The binder covered a broad surface of eL20, a large ribosomal subunit protein from Candida albicans: a patch of strands flanked by helices and a long loop, where aromatic and aliphatic side chains lay among lysines and arginines.

Target sequence: MSRLNEYQVIGRNLPTESVPEPKLFRMRIFAPNTVVAKSRYWYFLQKLHKVKKASGEIVSVNIISEAKPTKVKTFGIWLRYESRSGIHNMYKEYRDVTRVGAVETMYQDLAARHRARFRSIHILKVVELEKTDDVKRQYVKQFLTKDLKFPLPHRVQKSKKLFQATAPTTFY

Starting minibinder, 72 residues: GDGMYELMNLTKKQRKKLKKLIKNPEVTRRQVFDFLRKEGKDEDNAMFVVILVAAMYSEDGSEDLNLDLEIQ

A model of the two together, with the target as the first chain:
Amino acid sequence: MSRLNEYQVIGRNLPTESVPEPKLFRMRIFAPNTVVAKSRYWYFLQKLHKVKKASGEIVSVNIISEAKPTKVKTFGIWLRYESRSGIHNMYKEYRDVTRVGAVETMYQDLAARHRARFRSIHILKVVELEKTDDVKRQYVKQFLTKDLKFPLPHRVQKSKKLFQATAPTTFY
Amino acid sequence: GDGMYELMNLTKKQRKKLKKLIKNPEVTRRQVFDFLRKEGKDEDNAMFVVILVAAMYSEDGSEDLNLDLEIQ
């Protein structure tokens, strides 16, 4: 398997007269090169927000470096793979010094255990904690315990903007 | 196809129920999770779906997705 990088890919719909400043969409994608990263970006952006490559543009593609590459962390990976018997949504944990290393180990693990090929494996989310075996529990607790709601697309459009989403977050 | 709903591994009936549930502007992530658990999804599958639903409504990029699919 090719060595992976983690890319930050940022894009948007092309501006139009009715929407002169379209929203920016950022994704973090593990890929062997920028060509694959961009291709995967469009695939998910189309599924997520129905933004087509033909009517959109990529603003930037950058490699994300590991902040503390010498410190061992636990990485939890929410993933999906397809087998001949069906679709499997699962969660796996790996200890490594980098997010990319953990993801590479995950691909090797799934290839060995399930003969899953790179193309049949989809990563949804990678989360990390430095010291705990409870990465899944902590993430689930945070994700679900805030009484959080989903944004209302039509109401967000009317209240504008505005605030928007700001630029991509600075801590990435 | 139905966009991100295609990745959720739901029956047509379950997908329809989920779509109706999330139309409510006051629905919480916990409520969607609990619905999926009652529909027979284990904790990992239910979380997978709730994370996807949150990503579908994140118009400002506030949710980070680490998506890693090859597109043909």

Every structure and binding outcome described here came from computation, and none was measured. In each round, a script made swaps in the incumbent, the best binder so far.

## Round 1

L36A+F48I+E63F brought a predicted gain and became the incumbent. In binder helix 4, Ile48 traded the old ring's contacts with target Leu79 and Arg80 for Trp78, keeping Asn89 and Leu124. The binder resettled, and its loop residue Phe63 reached target Met27 and Leu48, while Ala36 stayed off the interface. Better hydrophobic fit was plausible, but no swap was tested alone.

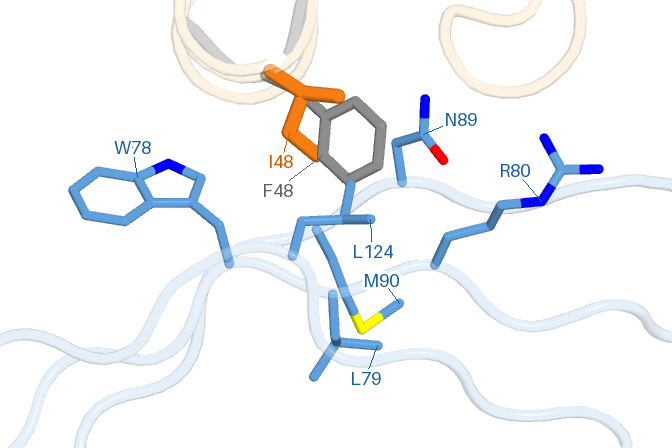
F48I, with the old side chain gray, the new orange, and target residues including Trp78, Asn89 and Leu124 blue. The close-ups each come from a single predicted structure, whose polar contacts are dashed; the text counts only contacts that most of the models share.

## Round 2

G1T+L67F gave a predicted loss. In binder helix 5, position 67 left target Phe143 for Thr169 and Phe171, while the binder's first residue moved its hydrogen bond from target His49 to Lys47. The larger ring may have favored a poorer placement.

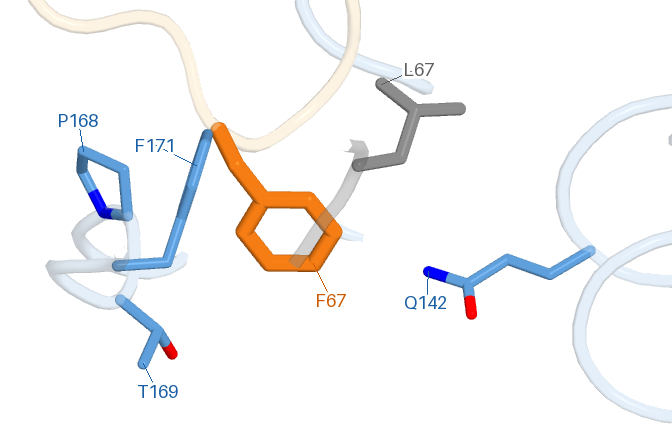
L67F near target Thr169 and Phe171, with the old binder overlaid on the new pose.

## Round 3

A predicted loss followed G3Y+L65Y. Binder Tyr3 lay against target Phe44, Lys47 and Leu48, but binder helix 1 lost contacts there, including Glu6's salt bridge, suggesting competition for one patch. Binder Tyr65 also lacked the old backbone hydrogen bond to target Lys125.

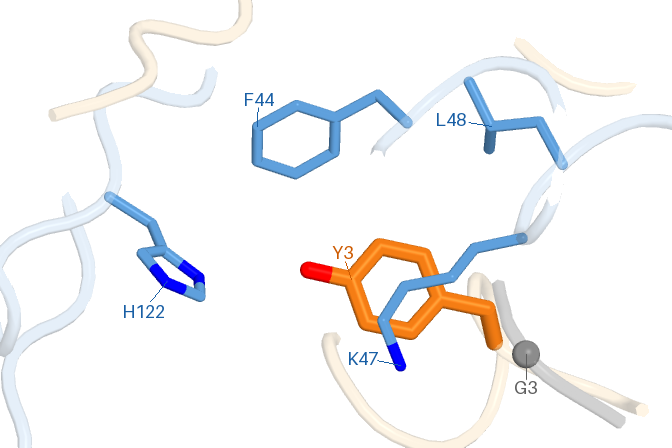
G3Y beside target Phe44, Lys47 and Leu48.

## Round 4

E6Q+E26W+E59T came out as a predicted loss. Binder Gln6 kept only a hydrogen bond to target Lys47, and Trp26 merely rested against target Lys149, so both salt bridges vanished, a likely cost on this basic surface. Binder loop position 59 moved from target Lys23 to Pro151.

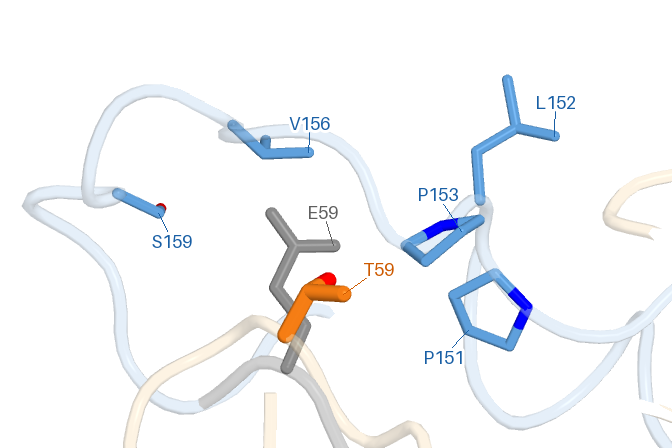
E59T near target Pro151 and Leu152.

## Round 5

With G61L+N66D, the result was a predicted loss. Binder loop residue Leu61 reached target Phe25, Met27 and Leu48, while Asp66 exchanged a hydrogen bond to target Val126 for contact with Tyr139. Contacts with target Lys47, Ile87 and Tyr91 fell away elsewhere, perhaps outweighing the new burial.

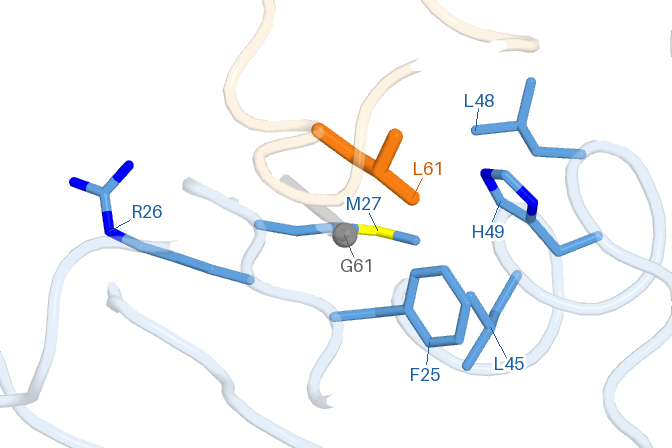
G61L among target Phe25, Met27 and Leu48, with the old binder superimposed.

## Round 6

L7F+R30T+V53W led to a predicted loss. Binder Phe7 extended its reach to target Tyr43 and His122, but in helix 4, Trp53 gave up valine's contact with target Phe150. Binder Val27 and Arg29 also lost contacts with that target loop, where tryptophan may have been too bulky.

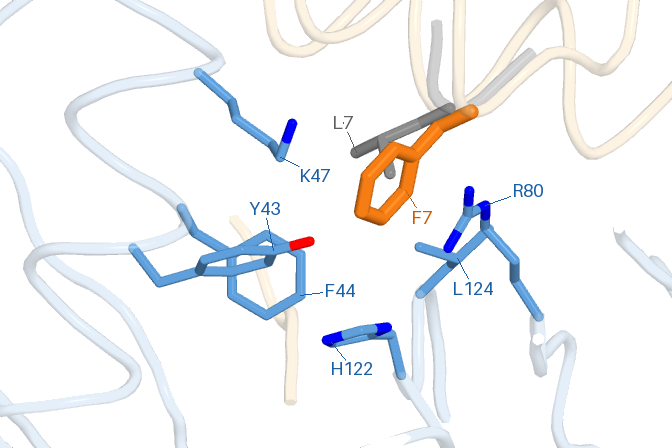
L7F with target Tyr43, Phe44, Lys47 and Arg80.

## Round 7

I48M+E59K left predicted binding essentially unchanged, and the incumbent stayed. Binder Met48 kept isoleucine's partners and added target Leu79, while Lys59 left target Lys23 for His154. The site around target Trp78 appeared to accept either nonaromatic hydrophobic side chain.

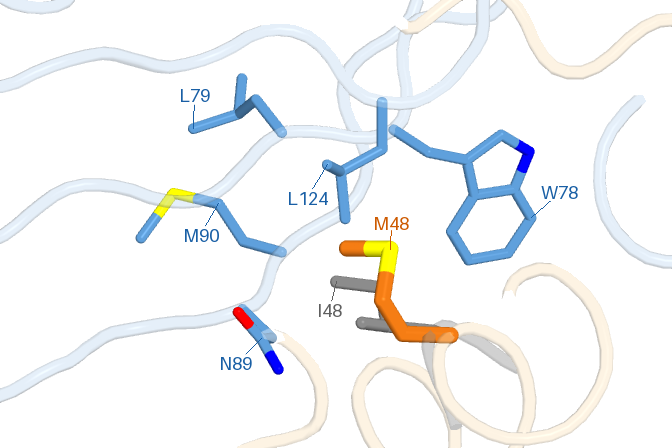
I48M against target Trp78, Leu79, Asn89 and Leu124.

## Round 8

K41H+Y57K produced a large predicted gain and was carried forward. In binder helix 4, Lys57 retained target Phe150 but released Pro151 and Leu152. Loop position 41 had no lasting target contact before or after, although nearby binder Glu43 now met target Lys136, and Asp44 hydrogen-bonded to the backbone of target Tyr91. The helix may have seated better, through either swap or both.

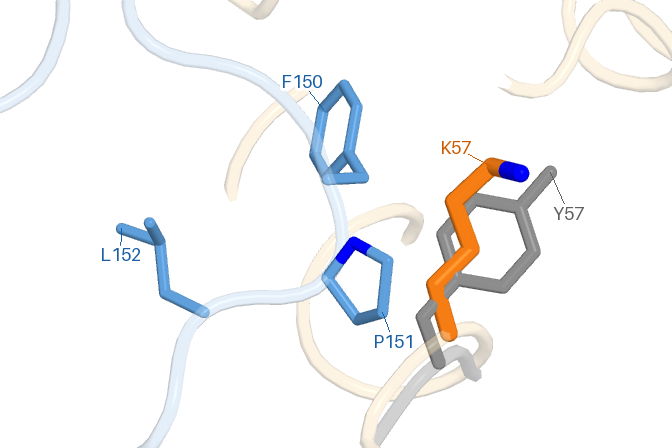
Y57K beside target Phe150, Pro151 and Leu152.

## Round 9

For K57M+E59K+D68E, a loss was predicted. Binder Met57 and Lys59 both touched target Pro151. In helix 5, Glu68 formed salt bridges with target Arg28 and Arg99 but approached the target's own Glu6. That repulsion, or binder Val50's separation from target Phe150, may have outweighed the additions.

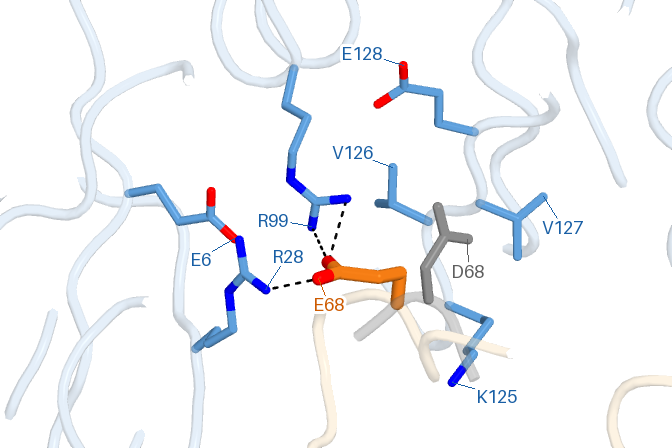
D68E near target Glu6, Arg28 and Arg99.

## Round 10

N66D+D68E yielded a predicted gain and replaced the incumbent. In binder helix 5, Asp66 left target Arg28 and only grazed Lys125, while Glu68 had no persistent partner. The contacts did not explain the gain, though extra negative charge might suit a basic target. Both swaps had appeared in losing combinations, showing how little a group's outcome says about each member.

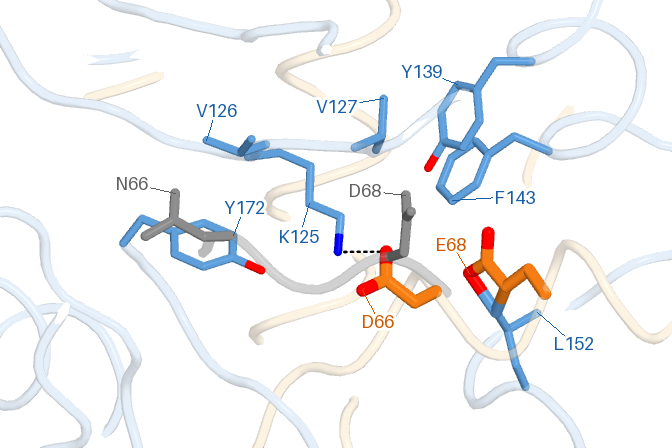
N66D+D68E with target Lys125, Val126 and Tyr139, the old binder overlaid.

## Round 11

V50M+M56I, both in binder helix 4, ended in a predicted loss. Met50 kept target Phe143 and Phe150 but lost Leu144, and Ile56's backbone bonded to target Lys50. The longer methionine may have displaced the binder, whose helix 1 lost its backbone hydrogen bonds to target Arg80.

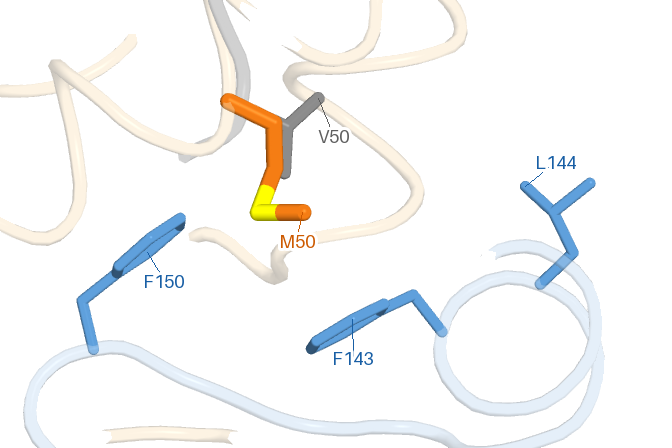
V50M among target Phe143, Leu144 and Phe150.

## Round 12

E26W+Q72K incurred a large predicted loss. Binder Trp26 again removed the salt bridge to target Lys149, and terminal Lys72 only brushed target Lys131. Binder helix 1 also lost bonds to target Arg80. Together with round 4, this suggested that position 26 needed its charge, though E26W was never tested alone.

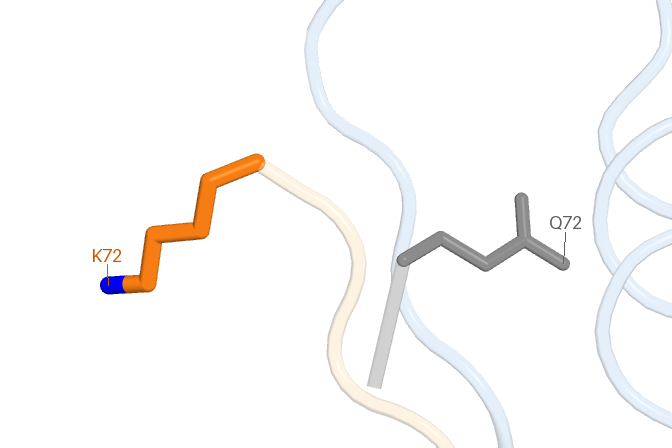
Q72K with the old binder overlaid and no target residue close enough to draw.

## Round 13

E43D+D60M registered a predicted loss. Binder Glu43 in helix 4 and Asp60 in the following loop had skimmed target lysines, whereas their replacements found no regular partners. Weaker electrostatic attraction was possible, as was a cost from binder Leu7 slipping off target Phe44 and Arg80.

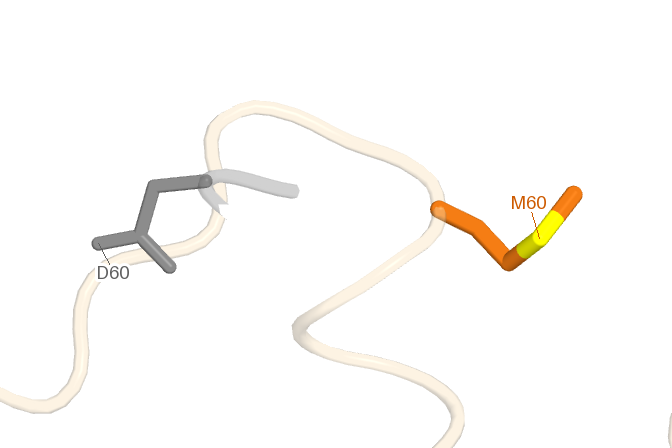
D60M with the old binder superimposed and no target residue within drawing range.

## Round 14

The prediction for R29N+E70F was a loss. In binder helix 3, Asn29 kept the hydrogen bond to target Phe143 but lost Leu148, and binder Glu26 lost its salt bridge. Binder Phe70 found target Leu24, Leu162 and Phe163, apparently without making up for the looser grip on the target loop.

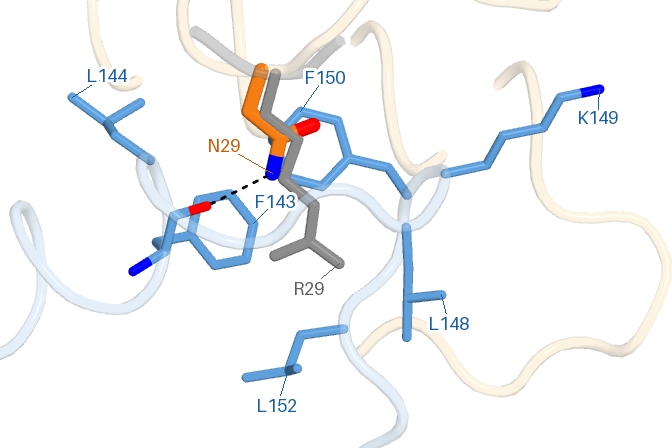
R29N near target Phe143, Leu148 and Phe150.

## Round 15

A large predicted loss accompanied M4F+L69Y. In binder helix 1, Phe4 kept target Leu48 and added His49, but lost Phe171 and the backbone bond to Lys47. Binder position 69 moved from target Gln142 to Lys125 and Phe143. Either ring may have forced the rearrangement that also cost binder Leu7 its bond to target Arg80.

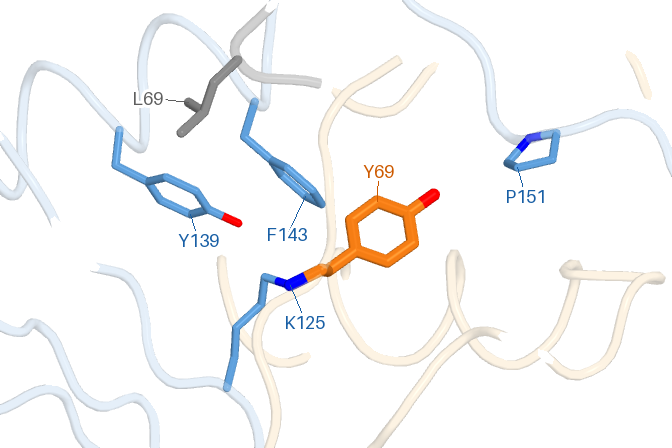
L69Y near target Lys125 and Phe143, with the old binder overlaid.

## Round 16

M4A+R29V resulted in a predicted loss. Both binder positions kept their backbone-to-backbone bonds, but Ala4 no longer nestled against target Lys47 or Phe171. Val29 added target Leu152 yet could not supply arginine's hydrogen bond to target Phe143. Reach and polarity may both have mattered.

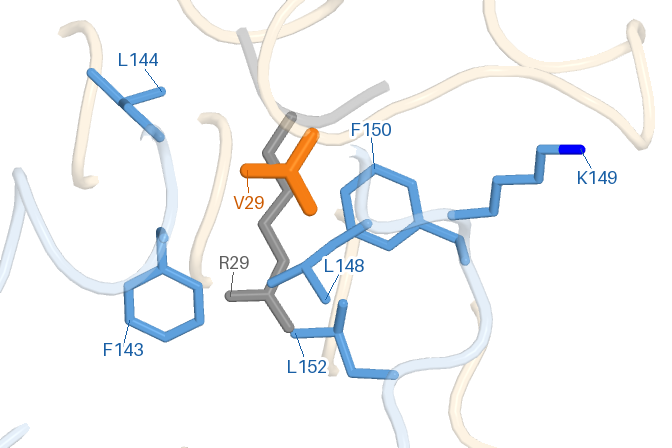
R29V beside target Phe143, Leu148, Phe150 and Leu152.

## What the target wanted

The best design was the incumbent from round 10, carrying L36A+K41H+F48I+Y57K+E63F+N66D+D68E, a large predicted gain over the start.

Final sequence: GDGMYELMNLTKKQRKKLKKLIKNPEVTRRQVFDFARKEGHDEDNAMIVVILVAAMKSEDGSFDLDLELEIQ

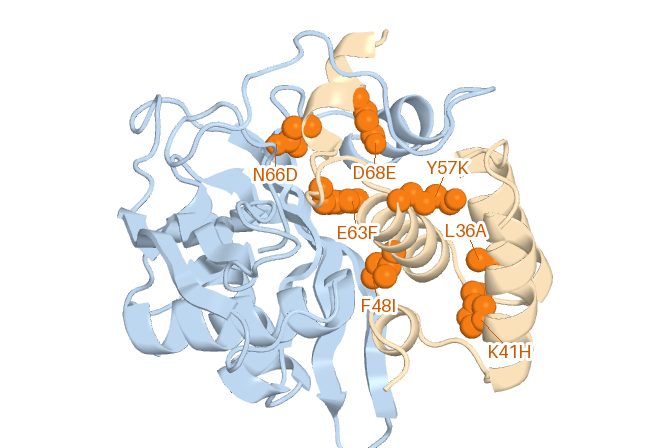
The final complex, with the target pale blue, the binder pale orange and changed side chains as orange spheres.

The predictions favored a hydrophobic face of moderate bulk on binder helix 4. Met47, Ile48 and Ile51 covered target Trp78, while binder Val50, Val53, Ala54 and Lys57 surrounded target Phe150. On one flank, the binder's flexible Met4 and aliphatic Leu7 lay along the target helix bearing Phe44, Lys47 and Leu48. On the other, binder Arg29 offered both length and hydrogen bonding around target Phe143 and Leu148.

They also favored acidic binder residues: Glu6, Glu26 and Asp44 paired with target Lys47, Lys149 and Lys136, respectively, and Asp66 with Glu68 helped without any firm contact.

The changes to avoid, all inferred from combined swaps, were removing salt bridges, enlarging the binder's valines beside target Phe150, and replacing binder Met4 or Arg29. New peripheral contacts generally brought no predicted benefit when these anchors loosened.